# Design review of an antibody Fv against ClpS

The binder covered a patch of loops, flanked by helices and strands, on the bacterial ATP-dependent Clp protease adapter protein ClpS. All structures and outcomes below were predicted computationally, and none was tested at the bench.

Target sequence: MAAPLTPAHAADLPGETRTLPAPQAEGSTRLDRPWKVVVWDDPINLMSYVAYVFQRLFGFSAEVANRKMREVHEEGSSVVATEARERAEFFVSRLHAYGLQATLEKVES

Starting design: VH: EVQLVQSGAEVKKPGSSVKVSCKASGGTSSGTIVSWVRQAPGQGLEWMGGIILIIGKANYAQKFQGRVTITADESTSTAYMELSSLRSEDTAVYYCARGDFHVDSAKSGSFSWGQGTLVTVSS VL: NFMLTQPHSVSESPGKTVTISCTRSSGSINRGSFYWYQQRPGSAPTTVIYRRNYRASGVPDRFSGSIDSSSNSASLTISGLKTEDEADYYCQSRDGSTGNWVFGGGTKLTVL

Numbering is sequential along each chain and follows no antibody scheme. Both chains met the target's D41–N45 loop. The heavy chain also covered the target's V92–L104 stretch, while the light chain reached its W40, H73 and E74. Each mutant was made from, and compared with, the best design so far.

## 1. Heavy-chain V103->S and D104->S

Heavy-chain V103->S and D104->S left computed binding about level and were not kept. In CDR-H3, V103 had packed against target V92 and L104, with a backbone hydrogen bond to the latter, whereas serine only grazed target A102. Heavy-chain position 104 stayed marginal. New packing elsewhere, including heavy-chain K57 against target Y49, may have offset the losses.

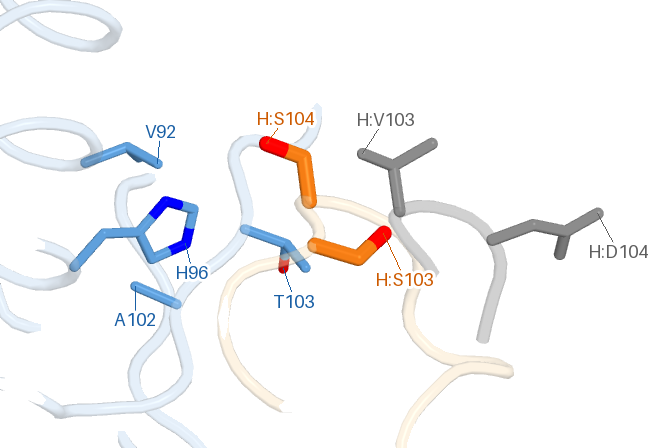
Heavy-chain V103->S and D104->S near target V92, A102 and T103, with old side chains gray (overlaid on the new pose), new ones orange and target residues blue. Dashes in these pictures mark polar contacts in a single prediction; some don't hold up in repeat predictions, and the text doesn't count them.

## 2. Light-chain R94->K

The predicted effect of light-chain R94->K was neutral, and arginine stayed. This CDR-L3 residue formed a salt bridge with target D41 and hydrogen bonds to the target backbone at D42 and N45. Lysine retained the bridge and the D42 bond, suggesting that either long, positive side chain suited this acidic loop.

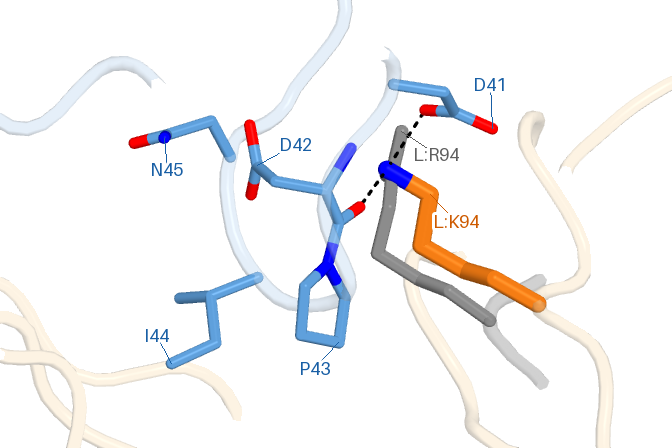
Light-chain R94->K beside target D41–N45.

## 3. Heavy-chain H102->T and S108->E

With heavy-chain H102->T and S108->E, computed binding went down. Both CDR-H3 residues had only brushed the target around A102 and T103. The mutant could not be placed reliably, and those faint contacts did not explain the loss.

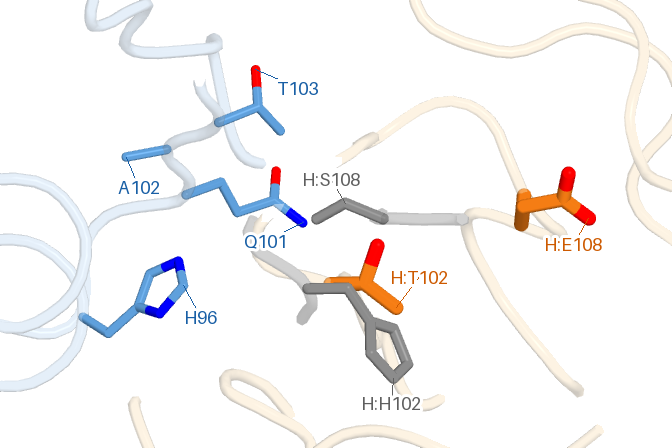
Heavy-chain H102->T and S108->E near target H96 and Q101–T103.

## 4. Heavy-chain I51->L and I52->Y

Heavy-chain I51->L and I52->Y were expected to reduce affinity. In CDR-H2, I51 scarcely met the target, but I52 rested against target I44 and N45. No dependable pose emerged, perhaps because tyrosine was too bulky for that space.

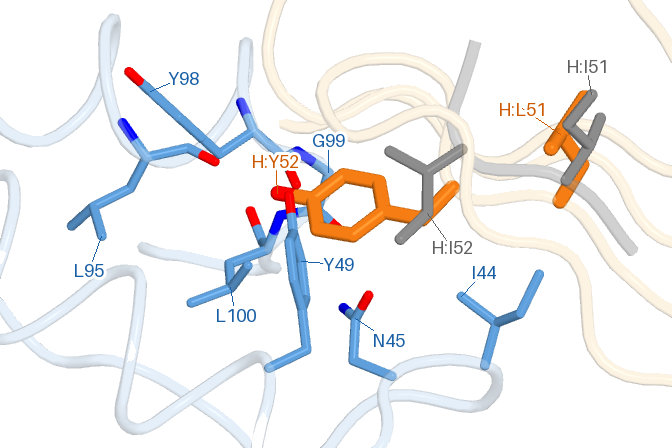
Heavy-chain I51->L and I52->Y, overlaid on the earlier pose near target I44, N45 and Y49.

## 5. Heavy-chain S30->N and F111->S

The mutant with heavy-chain S30->N and F111->S was expected to be a weaker binder. S30 in CDR-H1 had skimmed target H96, while F111 in CDR-H3 lay against target P43. Losing an aromatic ring against proline was a plausible cause, although the new pose was uncertain.

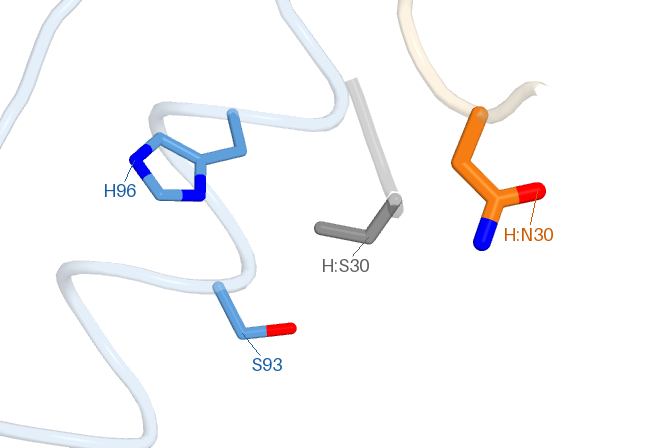
Heavy-chain S30->N near target S93 and H96.

## 6. Heavy-chain S108->N and light-chain R94->D

Heavy-chain S108->N with light-chain R94->D had a negative predicted effect. The serine had made little contact, but the arginine had paired with target D41. Aspartate would probably repel that residue, though no reliable pose was available to confirm it.

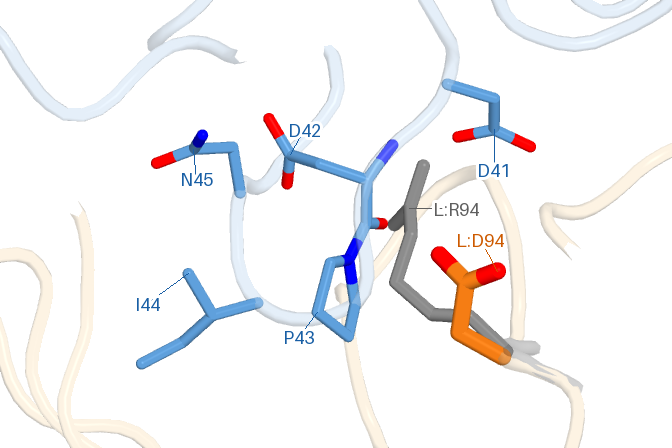
Light-chain R94->D, overlaid on the earlier pose beside target D41–N45.

## 7. Heavy-chain K57->W and F101->T

Computed binding fell with heavy-chain K57->W and F101->T. K57 in CDR-H2 had no consistent partner, whereas F101 in CDR-H3 packed against target H96 and Q101. The mutant's placement was unresolved, but threonine probably could not cover the same surface as the ring.

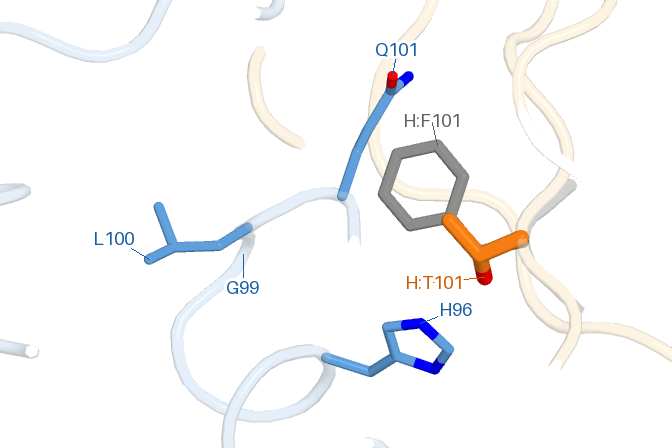
Heavy-chain F101->T near target H96 and G99–Q101.

## 8. Heavy-chain S30->F and I54->L

Heavy-chain S30->F and I54->L made little difference to predicted affinity and were not carried forward. Phenylalanine lost serine's faint contact with target H96, and leucine in CDR-H2 only grazed target A97, where isoleucine had packed. Neither contact appeared essential.

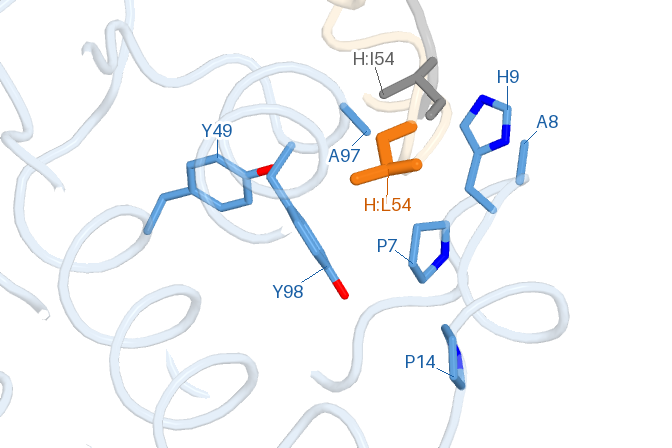
Heavy-chain I54->L near target Y49, A97 and Y98.

## 9. Heavy-chain I51->M and light-chain R31->E

Combining heavy-chain I51->M with light-chain R31->E was expected to reduce affinity. The isoleucine had hardly touched target I44, while the CDR-L1 arginine lay against target H73 and E74. The pose became uncertain, possibly because glutamate was repelled by target E74 and E75.

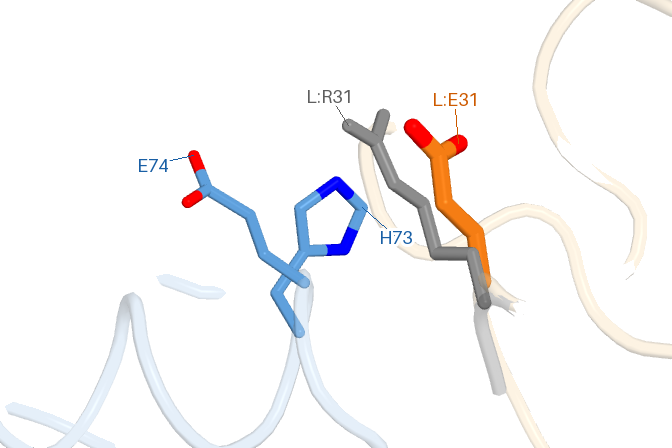
Light-chain R31->E, overlaid on the earlier pose beside target H73 and E74.

## 10. Heavy-chain I54->W and light-chain W101->V

With heavy-chain I54->W and light-chain W101->V, computed binding went up, making this the best design so far. The new tryptophan lost isoleucine's packing against target A97. In CDR-L3, valine only brushed target P43, where the old tryptophan had packed and bonded to the backbone. Heavy-chain I55 also lost its packing against target Y49, so the contacts did not explain the gain.

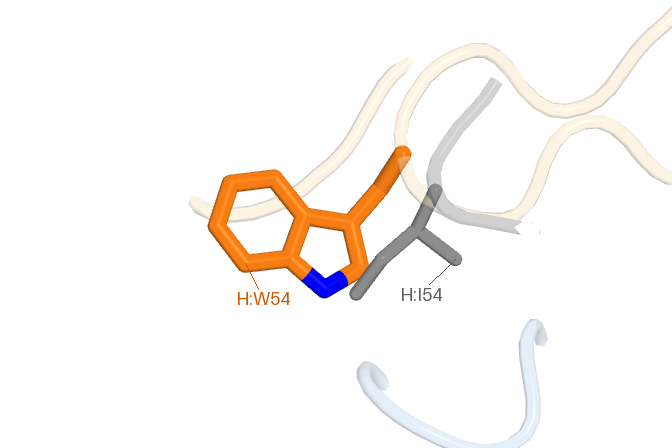
Heavy-chain I54->W, with the old binder overlaid on the new pose and no target residue close enough to draw.

## 11. Heavy-chain H102->S and light-chain G96->N

The predicted effect of heavy-chain H102->S and light-chain G96->N was strongly negative. The histidine had made only glancing contacts, but the CDR-L3 glycine shared a backbone hydrogen bond with target M47. That close approach may have needed glycine's small size or flexibility, although the mutant gave no trustworthy pose.

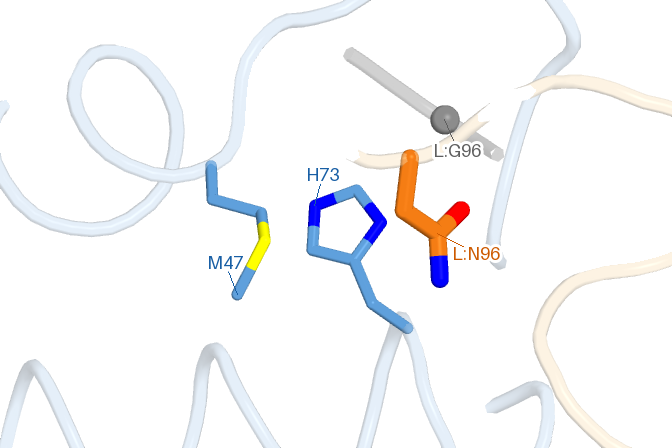
Light-chain G96->N near target M47 and H73.

## 12. Heavy-chain S30->A and F111->V

Heavy-chain S30->A and F111->V were expected to give a weaker binder. Valine still packed against target P43, while alanine traded a faint contact with target H96 for others with L13, A97 and Y98. The pose shifted, and heavy-chain I52 left target I44 and G99 for Y49. The larger phenylalanine may have helped seat the binder.

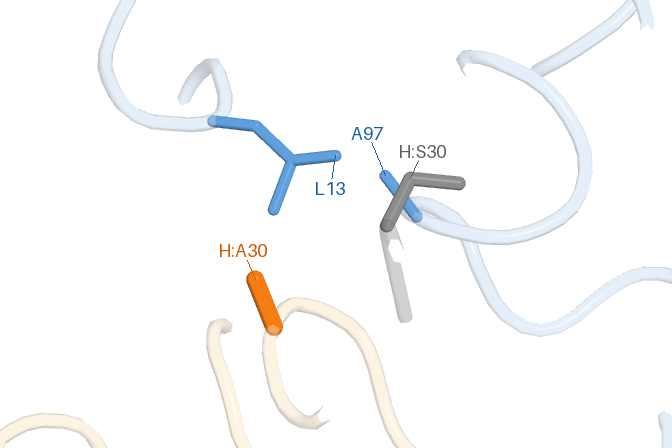
Heavy-chain S30->A near target L13 and A97, with the old binder overlaid on the new pose.

## 13. Light-chain R51->Y and R94->I

Light-chain R51->Y and R94->I sent computed binding sharply down. R51 in CDR-L2 had packed against target W40 and hydrogen-bonded to target Q101 and the D41 backbone. Isoleucine could supply neither the salt bridge nor the side-chain hydrogen bonds of light-chain R94. No reliable pose remained, and either loss could have contributed.

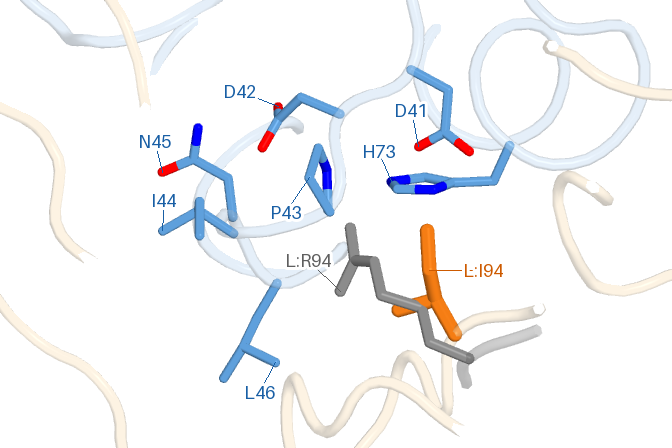
Light-chain R94->I, overlaid on the earlier pose beside target D41–L46.

## 14. Heavy-chain G99->M

Heavy-chain G99->M was expected to enhance affinity, and this mutant became the best design so far. Glycine had made no stable contact, while methionine lightly touched target P43 and Q101. Heavy-chain S108 and the backbone of heavy-chain G109 gained hydrogen bonds to target Q101, suggesting that methionine helped by shaping CDR-H3.

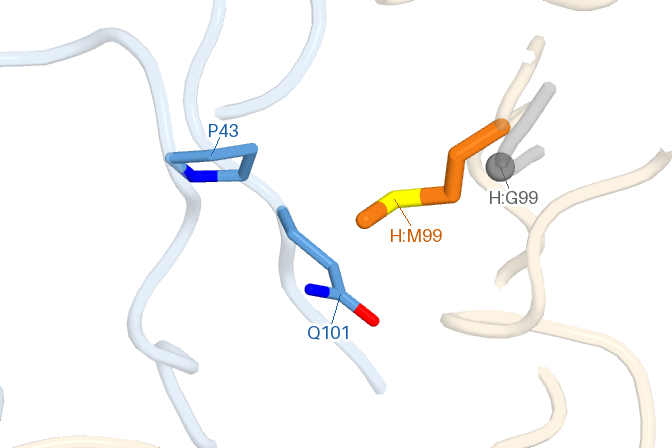
Heavy-chain G99->M near target P43 and Q101.

## 15. Heavy-chain G109->S and light-chain S97->Y

For heavy-chain G109->S with light-chain S97->Y, the predicted effect was negative. Tyrosine in CDR-L3 packed against target M47, which serine had only skimmed, but heavy-chain position 109 lost its backbone bond to target Q101. That loss may have outweighed the added packing.

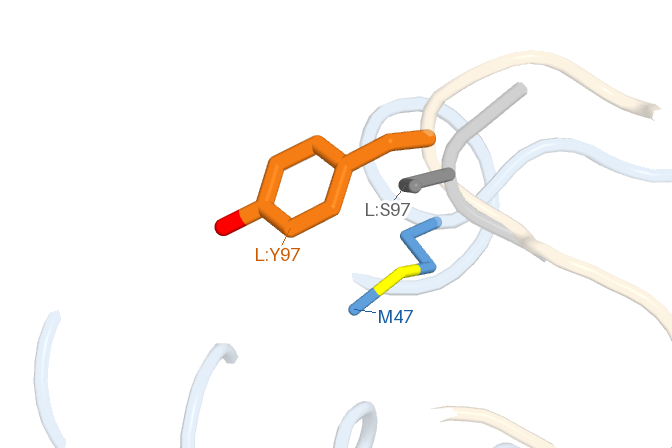
Light-chain S97->Y beside target M47.

## 16. Light-chain S28->K and N30->S

Computed binding rose with light-chain S28->K and N30->S, and both entered the best design so far. In CDR-L1, position 28 had no lasting contact before or after, while position 30 still grazed target H73 and E74 but no longer E75. The contacts offered no clear explanation, though added positive charge might have suited this acidic region.

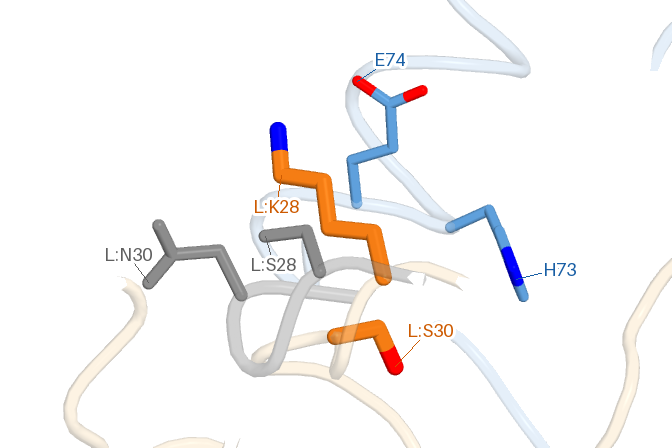
Light-chain S28->K and N30->S with target H73 and E74.

## 17. Heavy-chain N59->D and light-chain G96->N

The mutant with heavy-chain N59->D and light-chain G96->N was expected to be a much weaker binder. N59 in CDR-H2 had barely reached target I44, whereas the glycine bonded to the target M47 backbone. No convincing pose was found. A second large loss involving this glycine pointed to its importance, although it was never mutated alone.

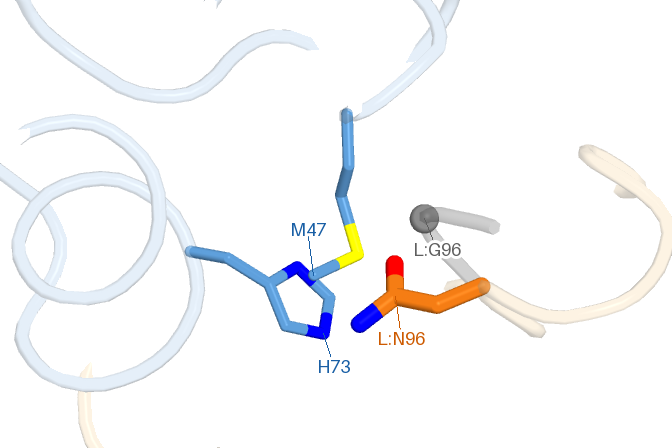
Light-chain G96->N, overlaid on the earlier pose near target M47 and H73.

## The final design

Mutant 16 was the best overall and was expected to be a far stronger binder than the start. It carried heavy-chain I54->W and G99->M, with light-chain S28->K, N30->S and W101->V.

Final design: VH: EVQLVQSGAEVKKPGSSVKVSCKASGGTSSGTIVSWVRQAPGQGLEWMGGIILWIGKANYAQKFQGRVTITADESTSTAYMELSSLRSEDTAVYYCARMDFHVDSAKSGSFSWGQGTLVTVSS VL: NFMLTQPHSVSESPGKTVTISCTRSSGKISRGSFYWYQQRPGSAPTTVIYRRNYRASGVPDRFSGSIDSSSNSASLTISGLKTEDEADYYCQSRDGSTGNVVFGGGTKLTVL

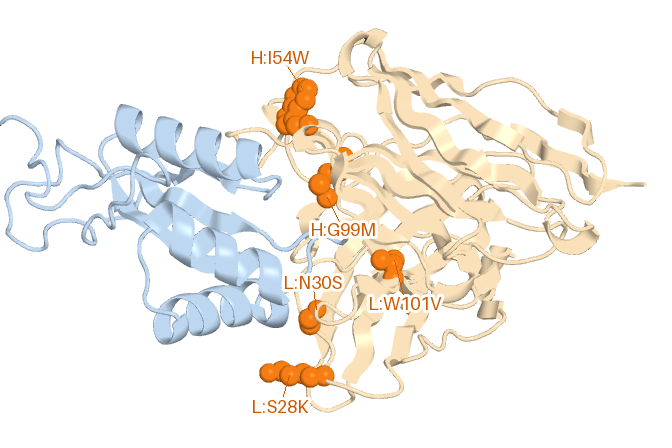
The final complex, with the target pale blue, the binder pale orange and side chains that differ from the start as orange spheres.

## What ClpS wanted from a binder

The predictions favored positive, hydrogen-bonding side chains on the light chain: arginine or lysine at position 94 for target D41, R31 for target E74 and E75, and R51 for target W40 and Q101. They also favored glycine at light-chain position 96, against the target M47 backbone.

On the heavy chain, they favored aliphatic I33 and I52 against target I44, aromatic F111 against target P43, and aromatic F101 against target H96 and G99–Q101. Methionine was preferred to glycine at heavy-chain position 99, with heavy-chain S108 and G109 bonding to target Q101. This was the only gain traced to a single mutation.

The predictions argued against acidic residues at light-chain positions 31 and 94, smaller replacements for heavy-chain F101 and F111, a bulky ring at heavy-chain position 52, and replacing light-chain G96 or heavy-chain G109. Each of these cautions was inferred from paired mutations.